A binder for this site had to reconcile two kinds of chemistry. The target, a carboxypeptidase regulatory-like domain-containing protein from Pirellulaceae, presented strands and loops in which greasy side chains, which favor burial, lay among acidic and basic ones, which need water or a polar partner. All structures and binding outcomes here were computed, and none came from an assay.

Target sequence: MRNLLVALSVAMAVVTFGCNSSSGPESYPISGTVLFGDKPVPAGSIMLTPDVSEGNSGMAVSIDIVDGKFNSNTAKSGHVGGPHIVKIVGLNGKGDDDLFPKGQMLFPDYEMSLDLPKEASEQELKVPGDLKMPKRSSKLPATS

Starting minibinder, 78 residues: SEAERRFREDLRKLRRKYVKRYERAKTYEERERVMREFREELSKILKKYGFSLEDLGPIPEDPPYTQLVVVVYRVQNQ

Predicted starting complex, target first:
Amino acid sequence: MRNLLVALSVAMAVVTFGCNSSSGPESYPISGTVLFGDKPVPAGSIMLTPDVSEGNSGMAVSIDIVDGKFNSNTAKSGHVGGPHIVKIVGLNGKGDDDLFPKGQMLFPDYEMSLDLPKEASEQELKVPGDLKMPKRSSKLPATS
Amino acid sequence: SEAERRFREDLRKLRRKYVKRYERAKTYEERERVMREFREELSKILKKYGFSLEDLGPIPEDPPYTQLVVVVYRVQNQ
């Protein structure tokens, strides 16, 4: 009798994959300007987060804003391309000599959607100039 | 306002210890270490006053002076 056992296999076909990811996770440079209305944002940070709800994935990147400009060459990497949520924190540049050397927030946390090119690119990021910080008095829990 | 004064003192110490180190760091590895130490200390300060970084929502990973501003803003608006 044959003792042919075709055991297969499994499948590791898990492999999967599927990805035409193609690309590998290259790191695409990005630079540009950040405006609040028509004025440059003096300082702050931009977070580029791949938009999972649009099917993107990968690591987020934070880039400093310096004198109205940003360049990913000062960040740990460029971006992965494709749809992102861009969050912008802008500071007014009027530093105090106490807690806030680059000033306080110029507008509330702002975010926008942007589909980032899979190549080096330059962007102009605009925050609506009519956004206002909410007024709030400060209250902290008592320490014991 | 005593708690507020102590919170401000704790944050001022944190700013003095880490912001200049961040600005002087010349490599990514130095900057990453500075930010890791900064975040650990900031988390301890927040816990002392009844907050946690996780509950404040998303905060930029760096620089530390932007993190300080965002944290103070979110604490004040909670």
């Amino acid at each position: 009798m044959r003792n042919l056992l075709v055991a297969l296999s499994v499948a590791m076909a898990v492999v999967t994959f599927g990805c035409n990811s193609s690309s590998g996770p290259e790191s695409y440079p990005i630079s540009g300007t950040v405006l609040f209305g028509d004025k440059p944002v003096p300082a702050g940070s931009i977070m580029l987060t791949p938009d999972v709800s649009e099917g993107n994935s990968g690591m987020a990147v934070s880039i400093d804003i310096v004198d109205g400009k940003f360049n990913s060459n000062t960040a740990k990497s460029g971006h992965v391309g494709g749809p992102h949520i861009v969050k912008i924190v802008g500071l007014n540049g009027k530093g105090d000599d106490d807690l806030f050397p680059k000033g306080q927030m110029l507008f509330p946390d702002y975010e926008m959607s942007l589909d980032l090119p899979k190549e080096a690119s330059e962007q102009e990021l605009k925050v609506p100039g009519d956004l206002k910080m909410p007024k709030r008095s400060s209250k902290l829990p008592a320490t014991s | 306002s005593e708690a507020e004064r102590r919170f401000r003192e704790d944050l001022r110490k944190l700013r003095r210890k880490y912001v200049k180190r961040y600005e002087r760091a010349k490599t990514y590895e130095e900057r990453e270490r500075v930010m890791r130490e900064f975040r650990e200390e900031l988390s301890k300060i927040l816990k002392k006053y009844g907050f946690s970084l996780e509950d404040l929502g998303p905060i930029p990973e760096d620089p530390p002076y932007t993190q300080l501003v965002v944290v103070v803003y979110r604490v004040q608006n909670q």

In the starting model, binder helix 1 lay against the target loops around L99 and L140, and helix 2 reached target K76. The following loop crossed the target's strands, and helix 3 ran past target V89, F100 and M105. Each step made several swaps in the baseline, the best design up to that point. Target residues are labeled as such, and all others belong to the binder.

Step 1 was L11F+Y49I. L11 in helix 1 had rested on target L99, while Y49 in helix 2 had grazed target P141. As I read the prediction, the pair was a loss for binding. F11 only brushed target L99, and I49 settled against target T143. The ring may have fitted this spot less well than leucine, though its effect could not be separated from that of Y49I.

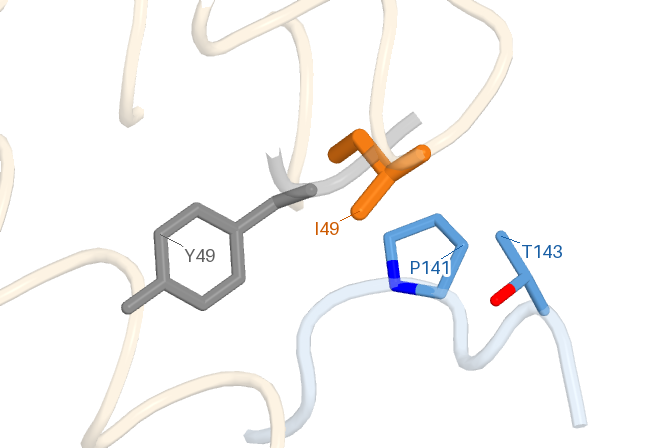
Y49I near target P141 and T143, with the old side chain in gray, the new one in orange and target residues in blue. Each close-up shows one of several predicted models, with close polar atoms joined by dashes; a bond that most other predictions lack is treated as absent in the text.

Step 2, L11V+N77Y, changed the same leucine beside target L99, along with N77 in helix 3, which had skimmed target P134 and R136. The variant's predicted grip loosened. V11 still met target L99, and Y77 lay against target R136 with a main-chain hydrogen bond to target S137. These contacts did not explain the loss, although both steps were consistent with a preference for leucine at position 11.

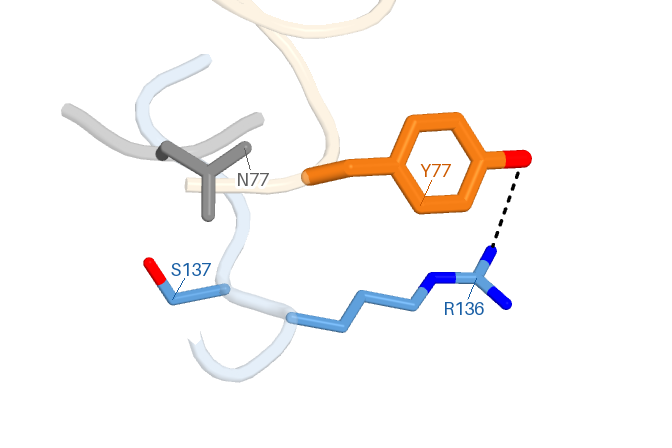
N77Y with target R136 and S137, the old binder superimposed on the new pose.

In step 3, P63H+T66D replaced a loop proline that sat against target D64 and a helix 3 threonine that sat against target V89. The computed result was a regression from the baseline. H63 found no lasting partner, and D66 hydrogen-bonded to target S45 instead of leaning on the valine. That bond may not have repaid the cost of drawing a carboxylate partly out of water.

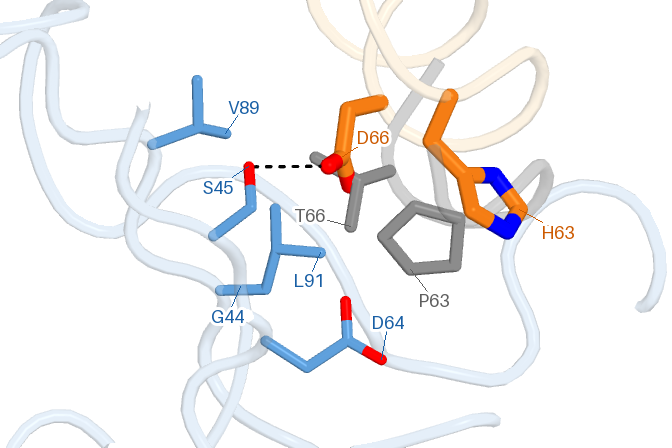
T66D and P63H among target G44, S45, D64, V89 and L91.

Step 4 tried E4A+Q76R. E4 in helix 1 had touched target L140, and Q76 in helix 3 had lain loosely along target R136, S137 and S138. In the model, the pair seemed binding-neutral, and the starting design remained the baseline. A4 made no stable contact, the R76 backbone hydrogen-bonded to target S138, and V75 met target L140. Small losses and gains may have canceled.

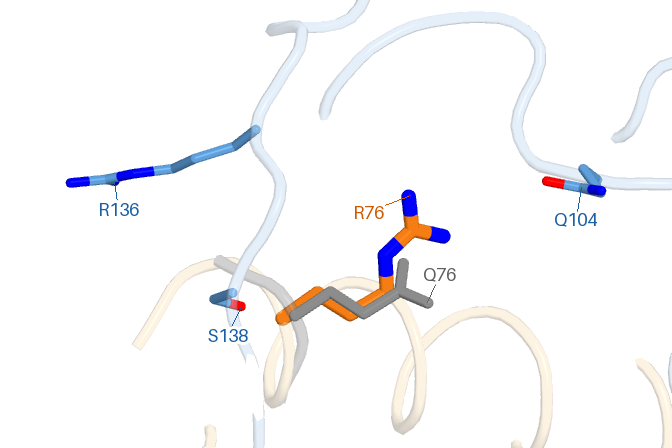
Q76R beside target Q104, R136 and S138.

Step 5 made two loop swaps, E61F+P63R. E61 had hardly reached target S62, and P63 had leaned on target D64. Against the baseline, predicted binding was stronger, and both swaps were carried forward. F61 spread across target S45, M47, K87, I88 and V89, while R63 formed a salt bridge with target D64. Covering the strand face with a ring and pairing the nearby acid were both plausible gains, but neither was tested alone.

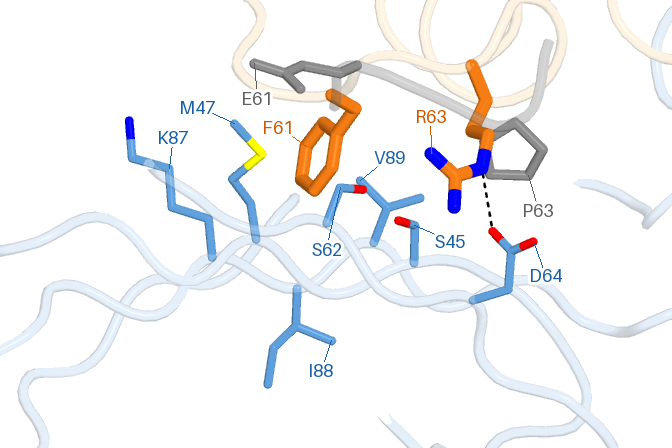
E61F and P63R with target S45, M47, D64, K87 and V89.

Step 6 was D62Q+V69E. D62 in the loop had hydrogen-bonded to target S62, and V69 in helix 3 had nestled among target L91, F100 and M105. The pair appeared highly detrimental to predicted binding. Q62 made only glancing contacts, while E69 kept the valine's neighbors and added a hydrogen bond to the target M105 backbone and a salt bridge to target R136. However, F61 left target M47, and Y65 lost its hydrogen bonds to target G44 and D64, so the trouble may have been how the surrounding residues adjusted.

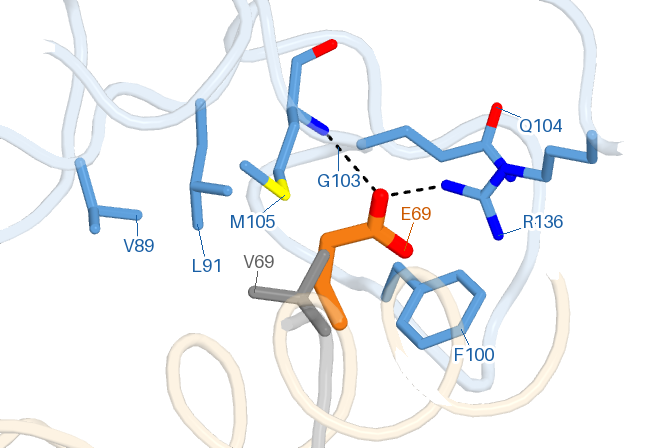
V69E among target L91, F100, Q104, M105 and R136.

Step 7, R8A+D62P, replaced a helix 1 arginine that was salt-bridged to target D97 and the aspartate bonded to target S62. I read the modeled outcome as a loss for binding. A8 scarcely reached target L99, P62 rested on target S62 without the hydrogen bond, and R12 also lost its bridge to target D97. Giving up polar pairings in two places was a likely cause.

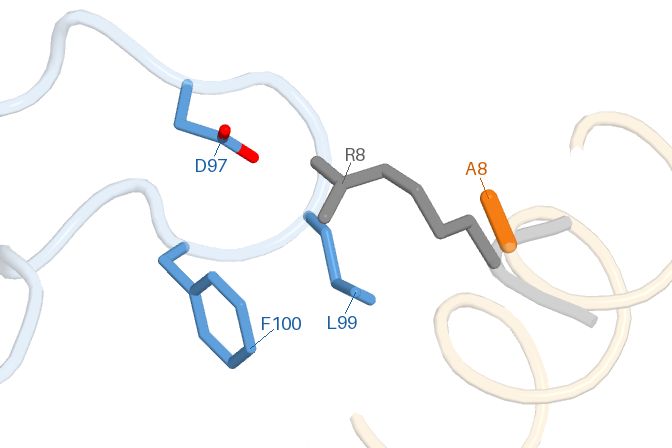
R8A near target D97, L99 and F100.

Step 8 combined P60D+Y73F. P60 in the loop had lain on target M47 and K87, and Y73 in helix 3 had sat among target M105, P108, M133 and P134. The predicted grip tightened, and this variant became the baseline. F73 kept the tyrosine's neighbors, D60 only skimmed those of the proline, and R8 gained a salt bridge to target D98. A patch of methionines and prolines may have preferred a ring without a hydroxyl, but an acid near target K87 could also have contributed.

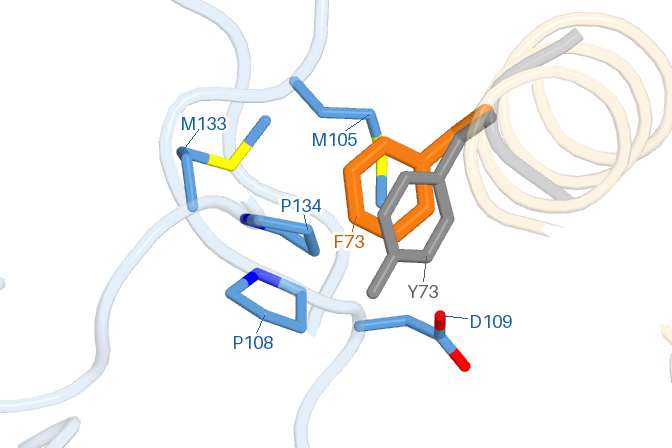
Y73F with target M105, P108, D109, M133 and P134.

Step 9 put Y65W+R74K into helix 3. Y65 had lain along target F100, P101 and K102, hydrogen-bonding to that lysine's backbone, and R74 had paired with target D109. The prediction showed a regression from the baseline. K74 preserved the salt bridge, but W65 held no steady contact, and R8 lost its bridges to target D97 and D98. The bulkier indole perhaps could not use the tyrosine's place and disturbed its surroundings.

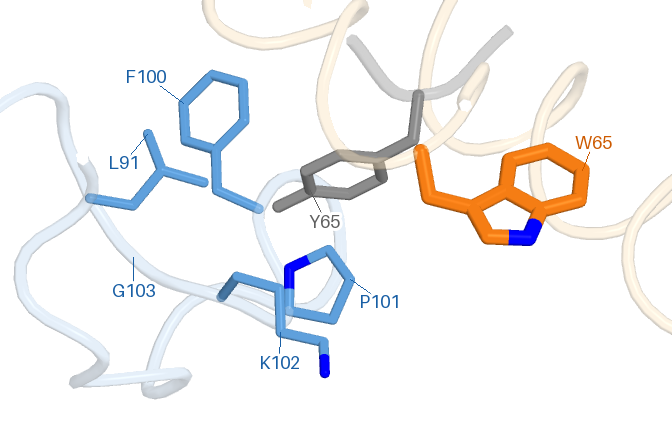
Y65W beside target F100, P101, K102 and G103.

Step 10 was D62I+L68A. D62 had touched target M47 and hydrogen-bonded to target S62, while L68 in helix 3 had leaned on target F100. The pair seemed to hurt predicted binding badly. The variant could not be placed reliably on the target, so there were no new contacts to interpret. Losing a polar loop residue and a nonpolar helix contact together was a possible cause, but only a guess.

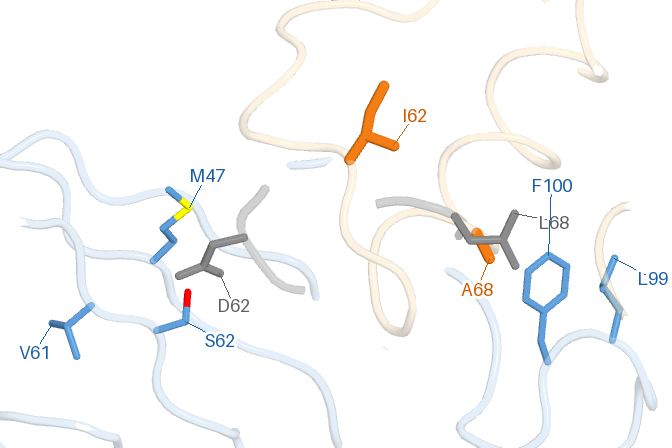
D62I and L68A with target M47, S62, L99 and F100, the variant superimposed on the earlier design's pose.

Step 11, V69N+F73Y, altered the valine against target F100 and M105 and the ring among target M105, P108, M133 and P134. Compared with the baseline, computed binding was weaker. N69 touched target L91, F100 and M105 and hydrogen-bonded to the target G103 backbone, while Y73 kept the ring's contacts. The local contacts offered no clear reason, although the result agreed with step 8 in hinting that the hydroxyl at position 73 carried a cost.

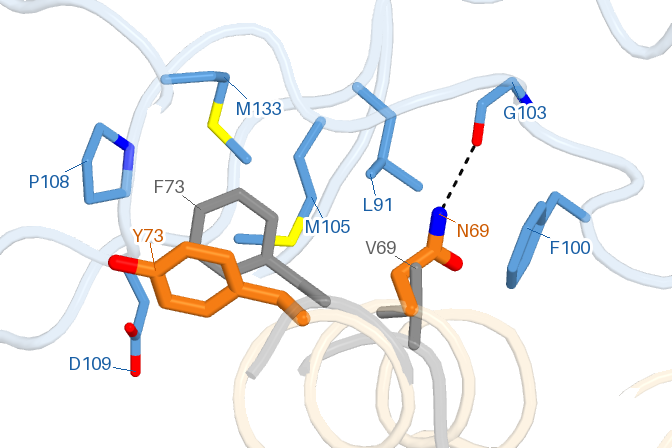
F73Y and V69N among target L91, F100, G103, M105, P108 and M133.

Step 12 made three swaps, D62Q+Y65D+V69E. D62 had engaged target M47 and S62, Y65 had lined target F100, P101 and K102, and V69 had met target F100 and M105. The trio appeared beneficial to predicted binding and entered the baseline. Q62 rested on target A60, D65 had no stable partner, and E69 lay against target L91 and F100, probably through its methylene groups. Y28 gained a hydrogen bond to the target A60 backbone, and R12 a salt bridge to target D97.

Two of these swaps had fared very poorly in step 6. Removing the large ring at position 65 may have let them settle differently, but the baseline had also acquired P60D+Y73F, so Y65D could not take sole credit.

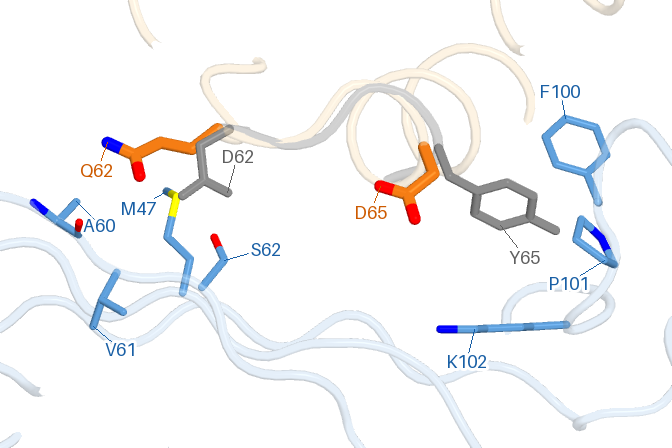
D62Q and Y65D with target M47, A60, S62, F100, P101 and K102.

Step 13 was Y22F+E69G+N77H. Y22 in helix 1 had grazed target K76, E69 had covered target L91 and F100, and N77 had touched target P134. To my eye, the prediction marked a large loss for binding. The binder shifted, with F22 out of steady contact, G69 only brushing target F100 and G103, and H77 against target P134 and R136. Glycine was a reasonable suspect, since it removes side-chain packing and tends to destabilize helices.

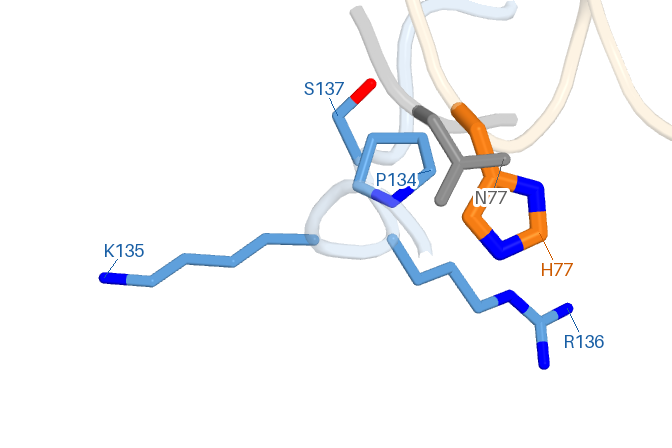
N77H near target P134, K135, R136 and S137.

Step 14 tried D60S+F61R+Q76R. D60 had skimmed target M47 and K87, and F61 had covered target M47, K87 and V89. Q76 had touched target A142 and shared a main-chain hydrogen bond with target S137. The modeled grip loosened sharply. S60 just reached target K87, R61 kept only faint contact with target M47, and R76 sat near the like-charged target R136. Uncovering the strand face probably mattered, and charge repulsion may have added to it, although Q76R had been tolerated in step 4.

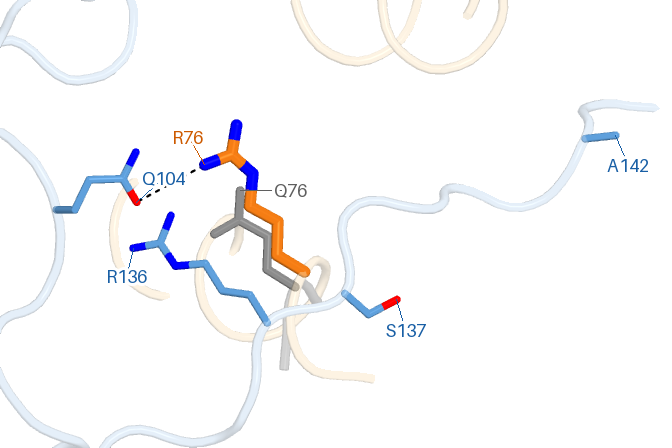
Q76R with target Q104, R136, S137 and A142.

Step 15 was R15Y+F61R. R15 in helix 1 had lain against target L99 and P101 and hydrogen-bonded to that leucine's backbone, while F61 had sat on target M47, K87 and V89. The computed result was a steep regression from the baseline. Y15 kept the packing without the hydrogen bond, and R61 merely grazed target M47, A60 and S62. Two large losses sharing F61R suggested that a cation was a poor substitute for a ring on this largely nonpolar patch, though the swap was never made alone.

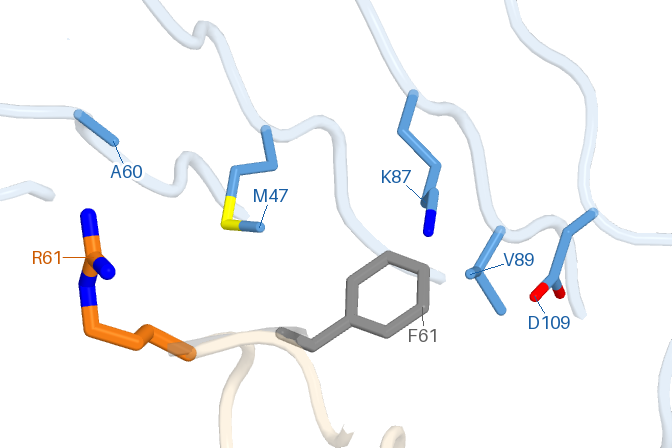
F61R with target M47, A60, K87, V89 and D109.

Step 16, A3Y+L68Y+V75H, enlarged three peripheral residues. A3 in helix 1 had lacked a regular partner, and in helix 3, L68 had brushed target F100 and V75 had brushed target S137 and L140. In the model, the set seemed to hurt binding severely. Y3 reached target L140, Y68 met target L99 and F100, and H75 stayed marginal. The binder also moved, separating F61 from target K87 and breaking the bond from Y28 to target A60. The added bulk may have levered it away from existing contacts.

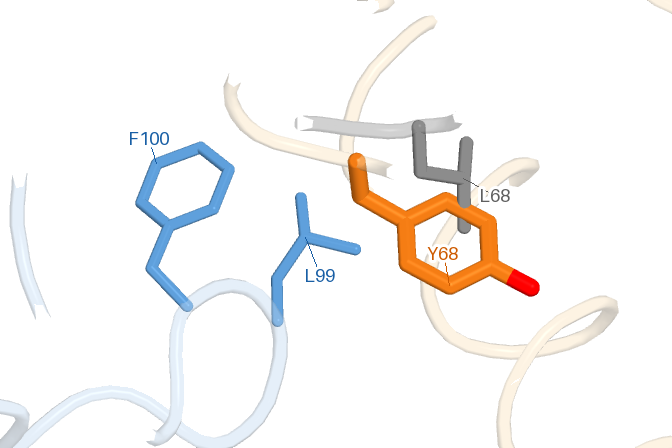
L68Y beside target L99 and F100.

Step 17 combined Y28R+R31T+N77E. In helix 2, Y28 had rested on target M59 and hydrogen-bonded to the target A60 backbone, and R31 had lain against target K76 despite their shared charge. N77 had touched target P134. Relative to the baseline, predicted binding was weaker. R28 stayed on target M59 without the hydrogen bond, T31 hardly reached target K76, and E77 remained on target P134. The lost bond and packing may have outweighed any relief from repulsion.

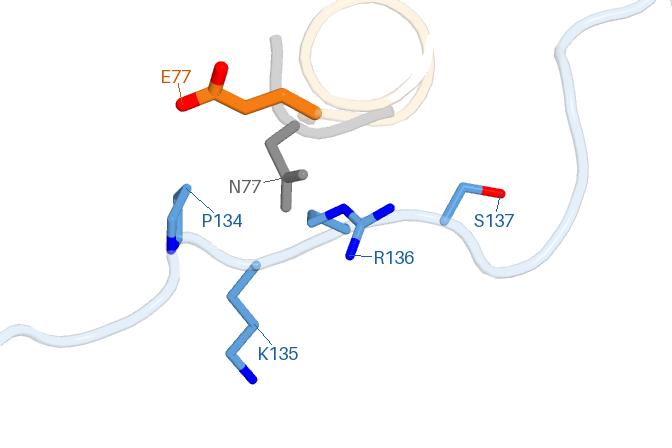
N77E near target P134, K135, R136 and S137.

Step 18 was R15A+E23I+E69Q. R15 had contacted target L99 and P101, with a hydrogen bond to the leucine's backbone. E23 in helix 1 had skimmed target K76, and E69 had lain on target L91 and F100. The set appeared strongly detrimental to computed binding. A15 retained only its packing against target L99, I23 had no lasting contact, and Q69 kept the glutamate's neighbors while bonding to the target G103 backbone. Y28 also left target M59 and A60. As in step 15, losing the arginine's backbone bond may have contributed.

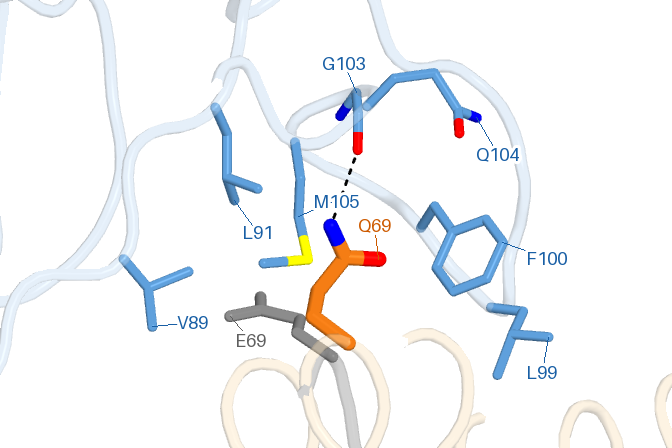
E69Q among target L91, F100, G103, Q104 and M105.

The best design overall was the baseline set in step 12. It carried P60D+E61F+D62Q+P63R+Y65D+V69E+Y73F, had a confidently modeled interface, and was predicted to bind far better than the start.

Final sequence: SEAERRFREDLRKLRRKYVKRYERAKTYEERERVMREFREELSKILKKYGFSLEDLGPIDFQRPDTQLEVVVFRVQNQ

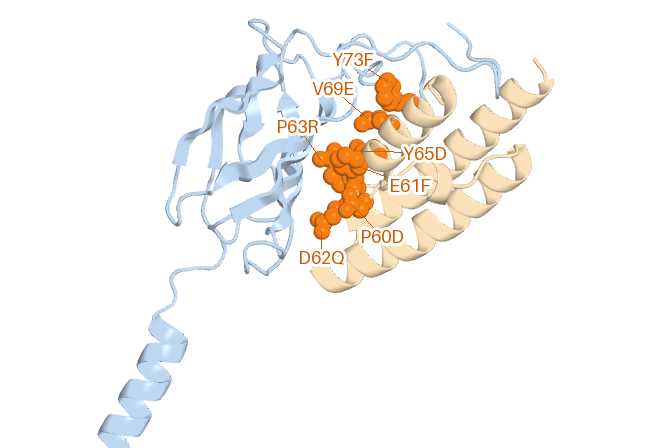
The whole final complex, with the target in pale blue, the binder in pale orange and the side chains that differ from the start as orange spheres.

Taken together, the predictions favored nonpolar rings on two patches of the target: F61 over target M47, K87 and V89, and F73 among target M105, P108, M133 and P134. Position 69 called for a side chain that reached target L91 and F100, with valine or glutamate serving according to the surrounding sequence. Glutamate was favored only in a design that also had Q62 and the small, polar D65. In helix 1, leucine at position 11 suited target L99.

Around these contacts, the favored design set arginines against the target's acids, with R12 at target D97 and D98, R63 at target D64 and R74 at target D109. It also kept hydrogen bonds from R15 and Y28 to the backbone of target L99 and A60. The predictions disfavored variants with arginine at 61, glycine at 69, tryptophan at 65, a nonpolar residue at 62, a replacement for R15, or added bulk at 3, 68 and 75 together. Since every step changed several residues, each of these preferences was an inference from combinations, and a swap's predicted value could depend on its neighbors.